# Shaping a minibinder against a YCII-related domain

The starting design is an 83-residue minibinder of helices and a small beta sheet, with no reliably predicted way of sitting on its target, a YCII-related domain-containing protein from Mycoplasmatota. Every structure and binding effect here is computed rather than measured.

Target sequence: MKTFIYQLKLDPRLYDNHAWTDEGKKAVECHYIRLKEDFEKGIIIHVGRTEDPTYDGFGIVVFNALSIEEAKAYMLDDPAVKGGQMTAKVFPYKQAFHQ

Starting binder: MKEKAKEFLRKAIEKARNRKPGEIVYLVSPEGFRLYYNPESQFLALVLESNDPEDDSQLFHIEKKVSAEEFEKVLEEALKEVE

Here is the predicted structure of the unmutated complex.
Amino acid sequence: MKTFIYQLKLDPRLYDNHAWTDEGKKAVECHYIRLKEDFEKGIIIHVGRTEDPTYDGFGIVVFNALSIEEAKAYMLDDPAVKGGQMTAKVFPYKQAFHQ
Amino acid sequence: MKEKAKEFLRKAIEKARNRKPGEIVYLVSPEGFRLYYNPESQFLALVLESNDPEDDSQLFHIEKKVSAEEFEKVLEEALKEVE
């Protein structure tokens, strides 16, 4: 197992409230549920987001996978990424310090 | 990256010029570049950022209220800045 991080950003259009759909809201809800379940299973180490309400804001998911290829697949399977509500990038990640 | 950003902006300008009144303009490129304009809300978002995690190429990011008359000018100015 190796550690990875994927960074999430809200699609720029969704800072316009008019662009949200019920389908998009459901995808973001499914995204939250998936992260919570995978955290409880021990796959995910940490989930957080900035409290910056602007386009500079982002979320992170720190998790374990066998390879970068598996980590990319995991990121792409995120309901909010698949649905187009969020964009994401994945990186190998080292936890230098944690509690 | 610059050449793909120029190509995207040229397509965006053409689409903006040919849009119907009230039409929402939304473009996404394979690189992850995004344009959104809603004439009702007057909200413009233009993001020129690669979706490749190893590509930290120059970012271009605009989000603001823009009238329909100013929308095309903002795109044309962005193209000049990328060039």

Each variant is built on, and compared with, the current lead, meaning the best design so far.

## The binder's sheet and loops

Swap in aspartate for Ser41 and lysine for Pro53, and the predicted result is a weaker binder. Both substitutions add charge to loops, but neither design docks reliably, so contacts cannot explain the loss.

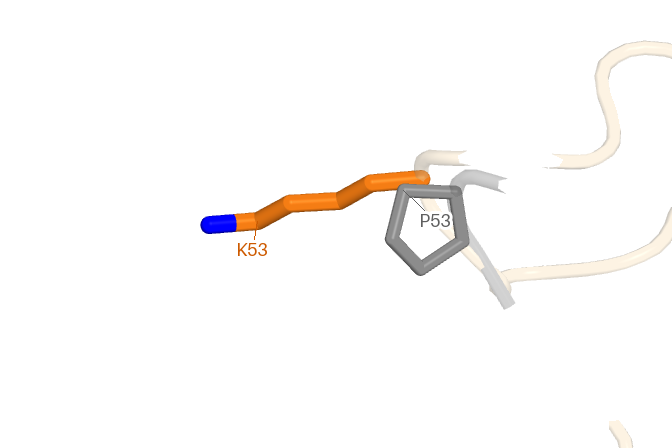
Lysine in place of binder Pro53, with the old binder overlaid on the new pose: old side chains are gray, new ones orange, and target residues (none near enough here) blue. Each close-up shows one of several predicted models, with close polar atoms joined by dashes; some don't hold up in repeat predictions, and the text doesn't count them.

The form with phenylalanine in place of Tyr36 and isoleucine in place of Val47 is predicted to grip less tightly. The binder's sheet loses a hydroxyl and gains a little bulk, and its placement remains too uncertain to interpret.

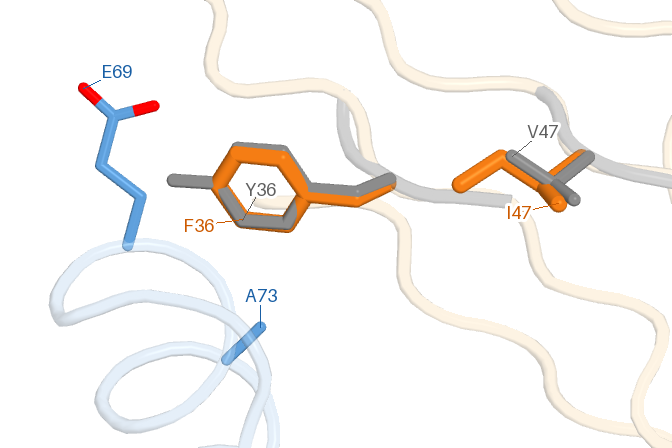
Phenylalanine and isoleucine in place of binder Tyr36 and Val47, with the old binder overlaid on the new pose near target Glu69 and Ala73.

With glutamate in place of Arg34 and aspartate in place of Phe43, computed affinity is reduced. The sheet becomes more acidic and loses an aromatic ring, again without a trustworthy pose. The starting design remains the current lead.

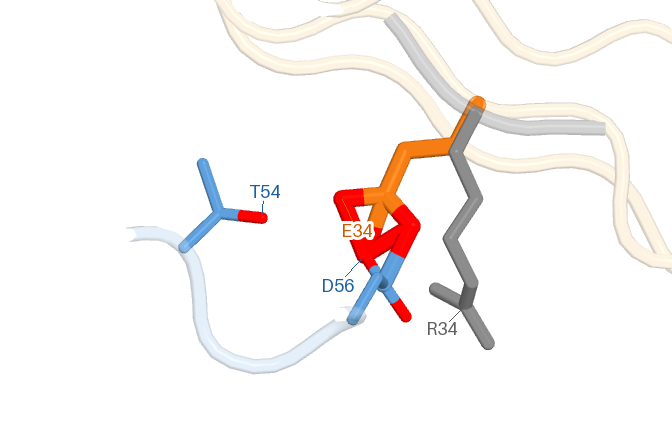
Glutamate in place of binder Arg34, with the old binder overlaid on the new pose near target Thr54 and Asp56.

Aspartate in place of Glu49, with methionine in place of Glu63, is flagged as a predicted affinity gain and becomes the current lead. A credible pose now appears. Met63, on binder strand 4, nestles against target Pro12, Tyr15 and Tyr55, while the binder's Asp49 grazes that same Tyr55 from a loop. A flexible, nonpolar side chain plausibly suits these rings better than a carboxylate, although neither substitution is tested alone.

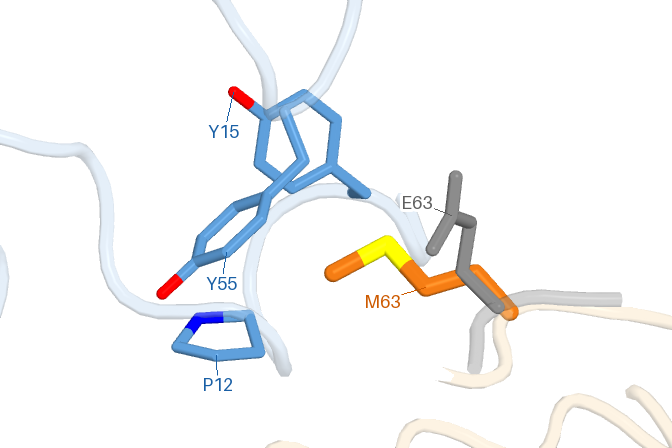
Methionine in place of binder Glu63, beside target Pro12, Tyr15 and Tyr55.

## Strands 1, 3 and 4 and a connecting loop

Swap in glutamate for the binder's Asp55 and the design ends up a stronger predicted binder, so the substitution is kept. This loop residue makes no lasting target contact before or after. Binder Asp49, however, gains a salt bridge to target Lys89, suggesting an indirect effect through the loop.

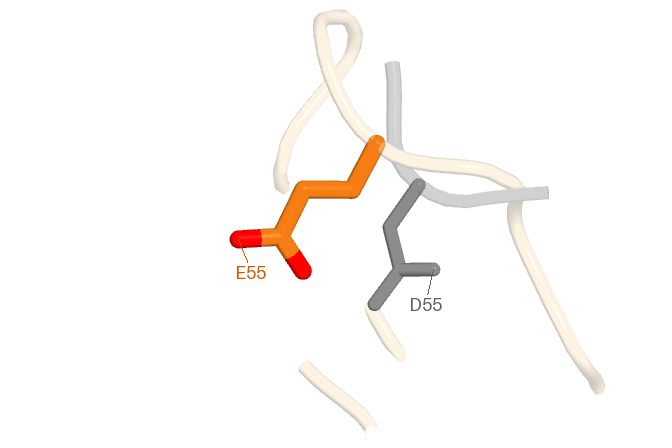
Glutamate in place of binder Asp55, with no target residue near enough to draw.

The form with serine in place of Tyr26 and alanine in place of Asn51 has a looser modelled grip. On binder strand 1, Tyr26 hydrogen-bonds to target Asp11 and Arg13 and rests against the arginine. Serine keeps none of this, probably for lack of reach. Binder position 51 only brushes target Lys89 either way, but the salt bridge from binder Asp49 to that lysine disappears.

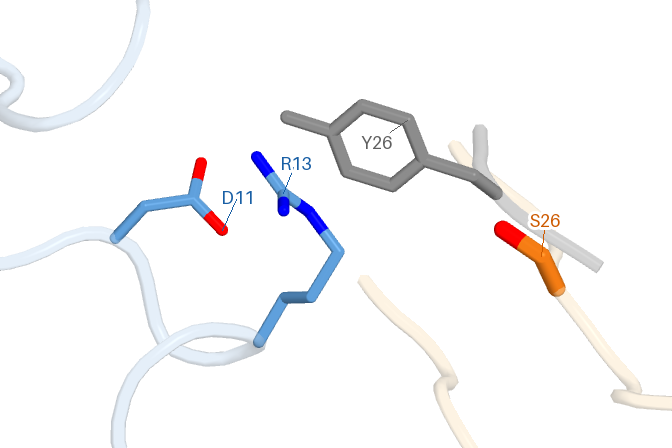
Serine in place of binder Tyr26, with target Asp11 and Arg13.

With lysine in place of His61 and leucine in place of Val82, predicted affinity improves, and both carry forward. On binder strand 4, Lys61 lies against target Tyr55 as histidine does, and adds a salt bridge to target Asp56. Its long hydrocarbon stem and charged tip suit that pair. Position 82, in the binder's second helix, has no persistent target contact either way, making lysine the likelier contributor.

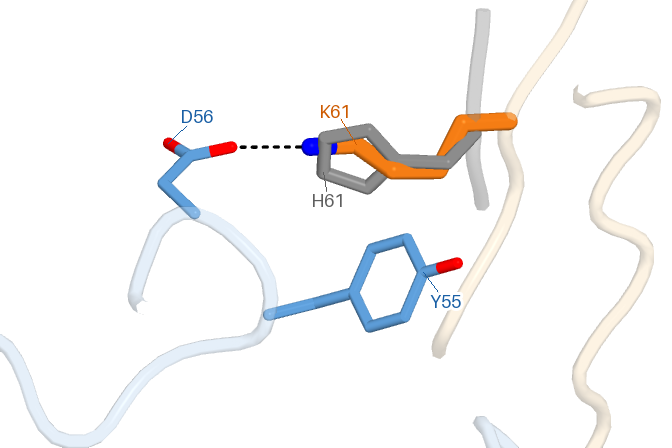
Lysine in place of binder His61, with target Tyr55 and Asp56.

Serine in place of Tyr26, now with tyrosine in place of Ala45, is flagged for a large predicted affinity loss. The binder no longer docks reliably. In the current lead, Ala45 on strand 3 sits against target Pro12. A bulky ring may not fit there, compounding the removal of Tyr26's hydrogen bonds.

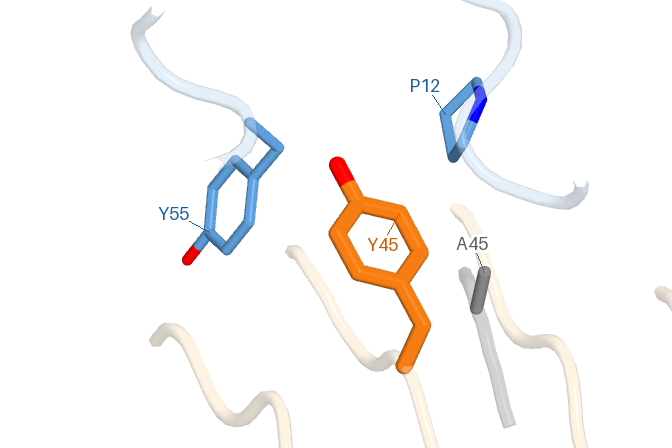
Tyrosine in place of binder Ala45, with target Pro12 and Tyr55.

Swap in histidine for Tyr26 and leucine for Phe43, and the binder is expected to be weaker. His26 merely skims target Arg13, without tyrosine's hydrogen bonds. Leu43, on strand 3, retains phenylalanine's contacts with target Tyr15 and Asp16, while binder Ser41 leaves target His18. The lost bonds point toward position 26, though leucine may share the cost.

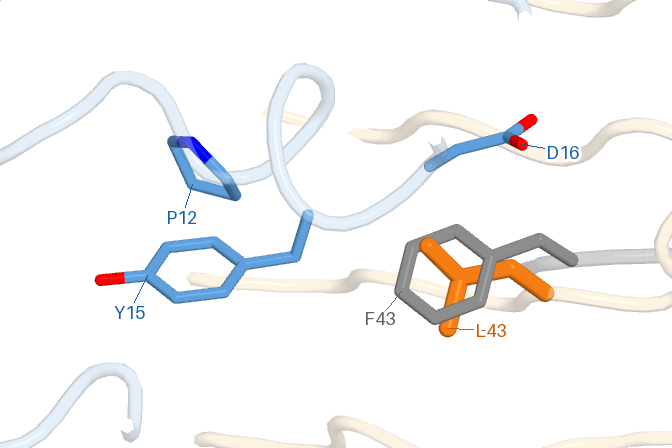
Leucine in place of binder Phe43, with target Pro12, Tyr15 and Asp16.

The form with threonine in place of Met63 is predicted to grip far less tightly. This lone substitution gives up methionine's packing against target Pro12, Tyr15 and Tyr55, and binder Ser41 again loses touch with target His18. Threonine is probably too short and polar to fill the space among the rings.

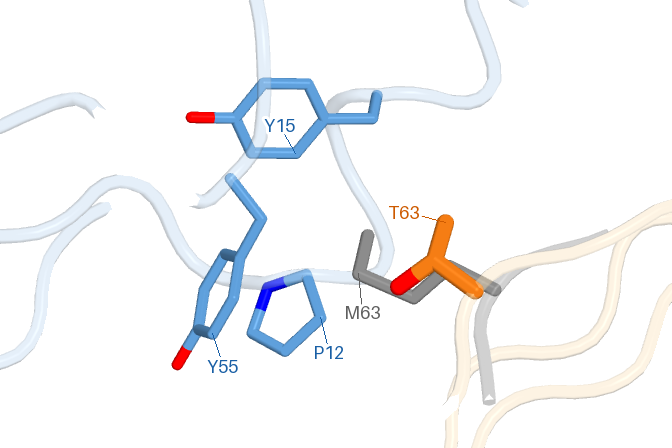
Threonine in place of binder Met63, with target Pro12, Tyr15 and Tyr55.

## Around the target's Tyr55 and Lys89

With isoleucine in place of both Asn51 and Gln58, computed affinity improves, and this variant becomes the current lead. Where binder Asn51 only brushes target Lys89, Ile51 settles against target Thr87. Binder Ile58 reaches target Tyr55, whereas glutamine has no stable partner. In the same loop, Asp49 trades its salt bridge for packing and a hydrogen bond with target Tyr55, and Glu55 gains a backbone hydrogen bond with target Lys89. The added nonpolar surface may seat the whole loop better, but the credit cannot be divided.

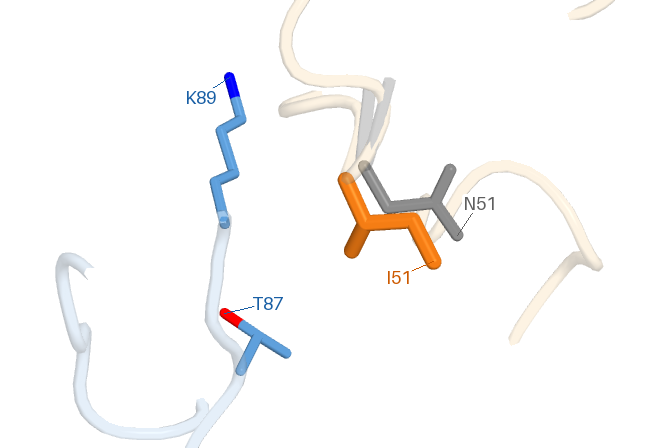
Isoleucine in place of binder Asn51, with target Thr87 and Lys89.

Leucine in place of Val47, with threonine in place of Pro53, is flagged for a steep drop in predicted affinity. On binder strand 3, leucine touches target Pro12 and Tyr55 just as valine does. In the loop, Thr53 meets target Lys89 instead of proline's partner, target Phe91. Binder Asp49 and Ile51 also lose their holds on target Tyr55 and Thr87. Either lost proline rigidity or added leucine bulk could unseat the loop.

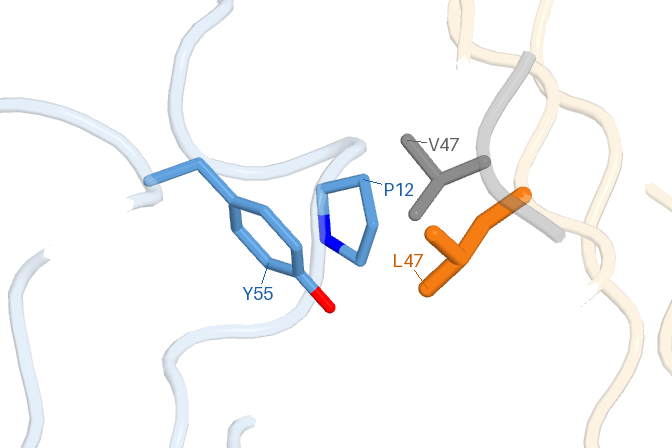
Leucine in place of binder Val47, with target Pro12 and Tyr55.

Swap in lysine for Ser41 and isoleucine for Met63, and the prediction is a far weaker binder, with no dependable pose. In the current lead, Ser41 hydrogen-bonds to target Asp16 and touches target His18, a spot lysine may crowd. Isoleucine is nonpolar but branches near the backbone, so it may miss the rings methionine reaches. Either could account for the loss.

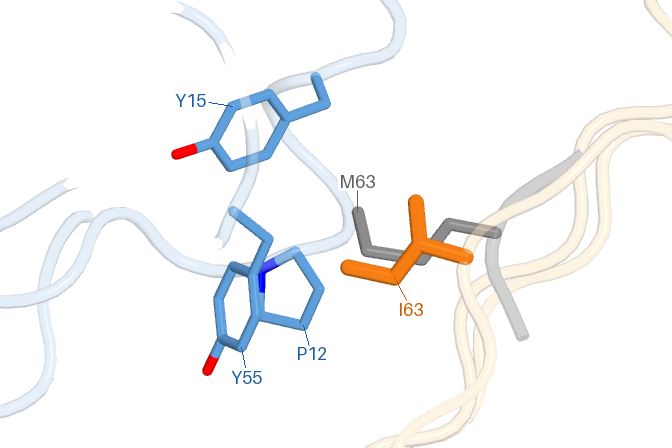
Isoleucine in place of binder Met63, with target Pro12, Tyr15 and Tyr55.

## Strand 2 and the target's Asp11 to Ala19

The form with aspartate in place of Tyr36 and glutamine in place of Asn38 has a much looser predicted grip, and its placement becomes uncertain. In the current lead, both strand 2 residues hydrogen-bond to target Asp16, and Tyr36 also lies across target Arg13, Asp16 and Ala19. Aspartate removes that ring and may repel Asp16, while glutamine's extra length could misplace its amide.

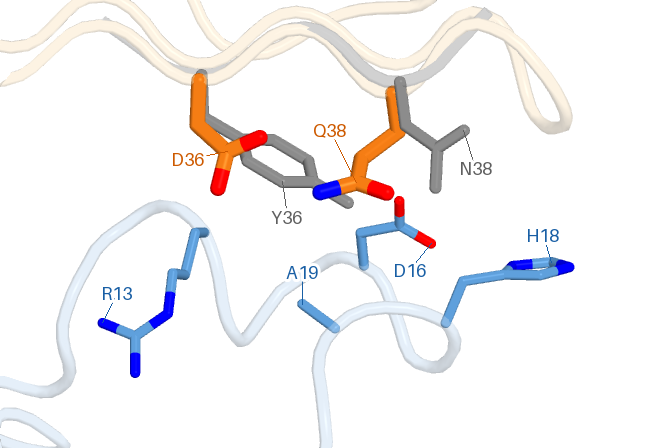
Aspartate and glutamine in place of binder Tyr36 and Asn38, overlaid on the earlier pose with target Arg13, Asp16, His18 and Ala19.

With lysine in place of Tyr36 and asparagine in place of Ser41, modelled affinity is sharply reduced, and no convincing pose emerges. Lysine could in principle pair with target Asp16, so tyrosine's shape may matter more than charge. Asparagine may also be too large for serine's spot beside target His18.

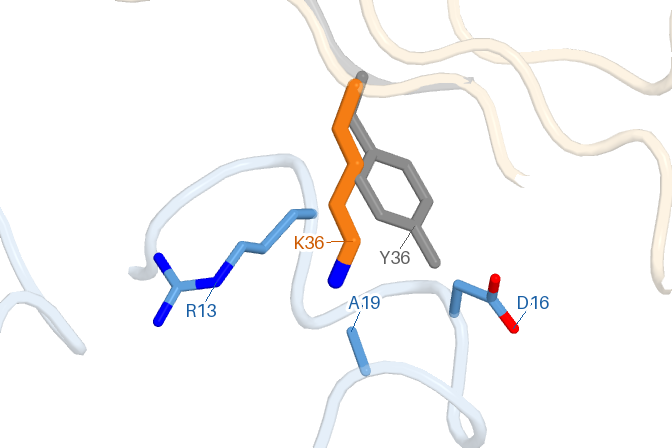
Lysine in place of binder Tyr36, overlaid on the earlier pose with target Arg13, Asp16 and Ala19.

Histidine in place of Arg34, with glycine in place of Ser41, is flagged for a large computed affinity loss. On binder strand 2, histidine keeps arginine's contact with target Pro12 but loses its salt bridge to target Asp11, probably because it is shorter and mostly uncharged. Glycine gives up serine's contacts. The binder shifts, losing hydrogen bonds from Tyr26 to target Arg13 and from Asp49 to target Tyr55, along with Tyr36's contact with target Ala19.

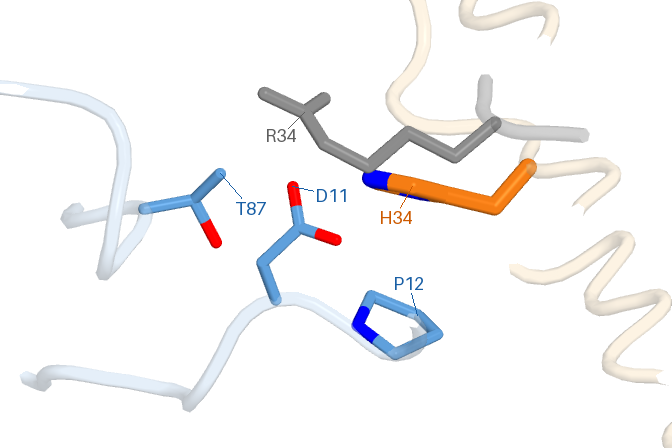
Histidine in place of binder Arg34, with target Asp11, Pro12 and Thr87.

## The whole interface

The best design is the variant that introduces Ile51 and Ile58, and it also carries Asp49, Glu55, Lys61, Met63 and Leu82. It is predicted to bind far better than the start, with a confidently modelled interface.

Final binder: MKEKAKEFLRKAIEKARNRKPGEIVYLVSPEGFRLYYNPESQFLALVLDSIDPEEDSILFKIMKKVSAEEFEKVLEEALKELE

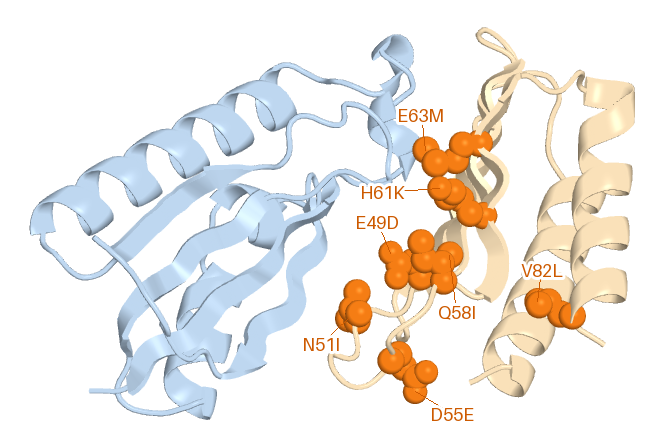
The final complex, with the target pale blue, the binder pale orange and side chains that differ from the start as orange spheres.

The predictions favor nonpolar cover for target Pro12, Tyr15 and Tyr55. The clearest preference is a long, flexible methionine at binder position 63, which works alongside Phe43, a small Ala45 and Val47.

Around this patch, they favor polar partners with the right reach: binder Tyr26 for target Asp11 and Arg13, binder Arg34 for target Asp11, binder Tyr36, Asn38 and Ser41 for target Asp16, and binder Lys61 for target Asp56. In the binder's loop, nonpolar Ile51, Pro53 and Ile58 meet target Thr87, Phe91 and Tyr55 respectively. Binder Asp49 hydrogen-bonds to that tyrosine, and binder Ser50 and Glu55 make backbone hydrogen bonds with target Lys89.

The predictions disfavor threonine at binder position 63. Less directly, because the evidence comes from paired substitutions, they argue against replacing the binder's Tyr26, Arg34, Tyr36, Ser41 or Pro53, and against adding bulk at positions 38, 45 or 47.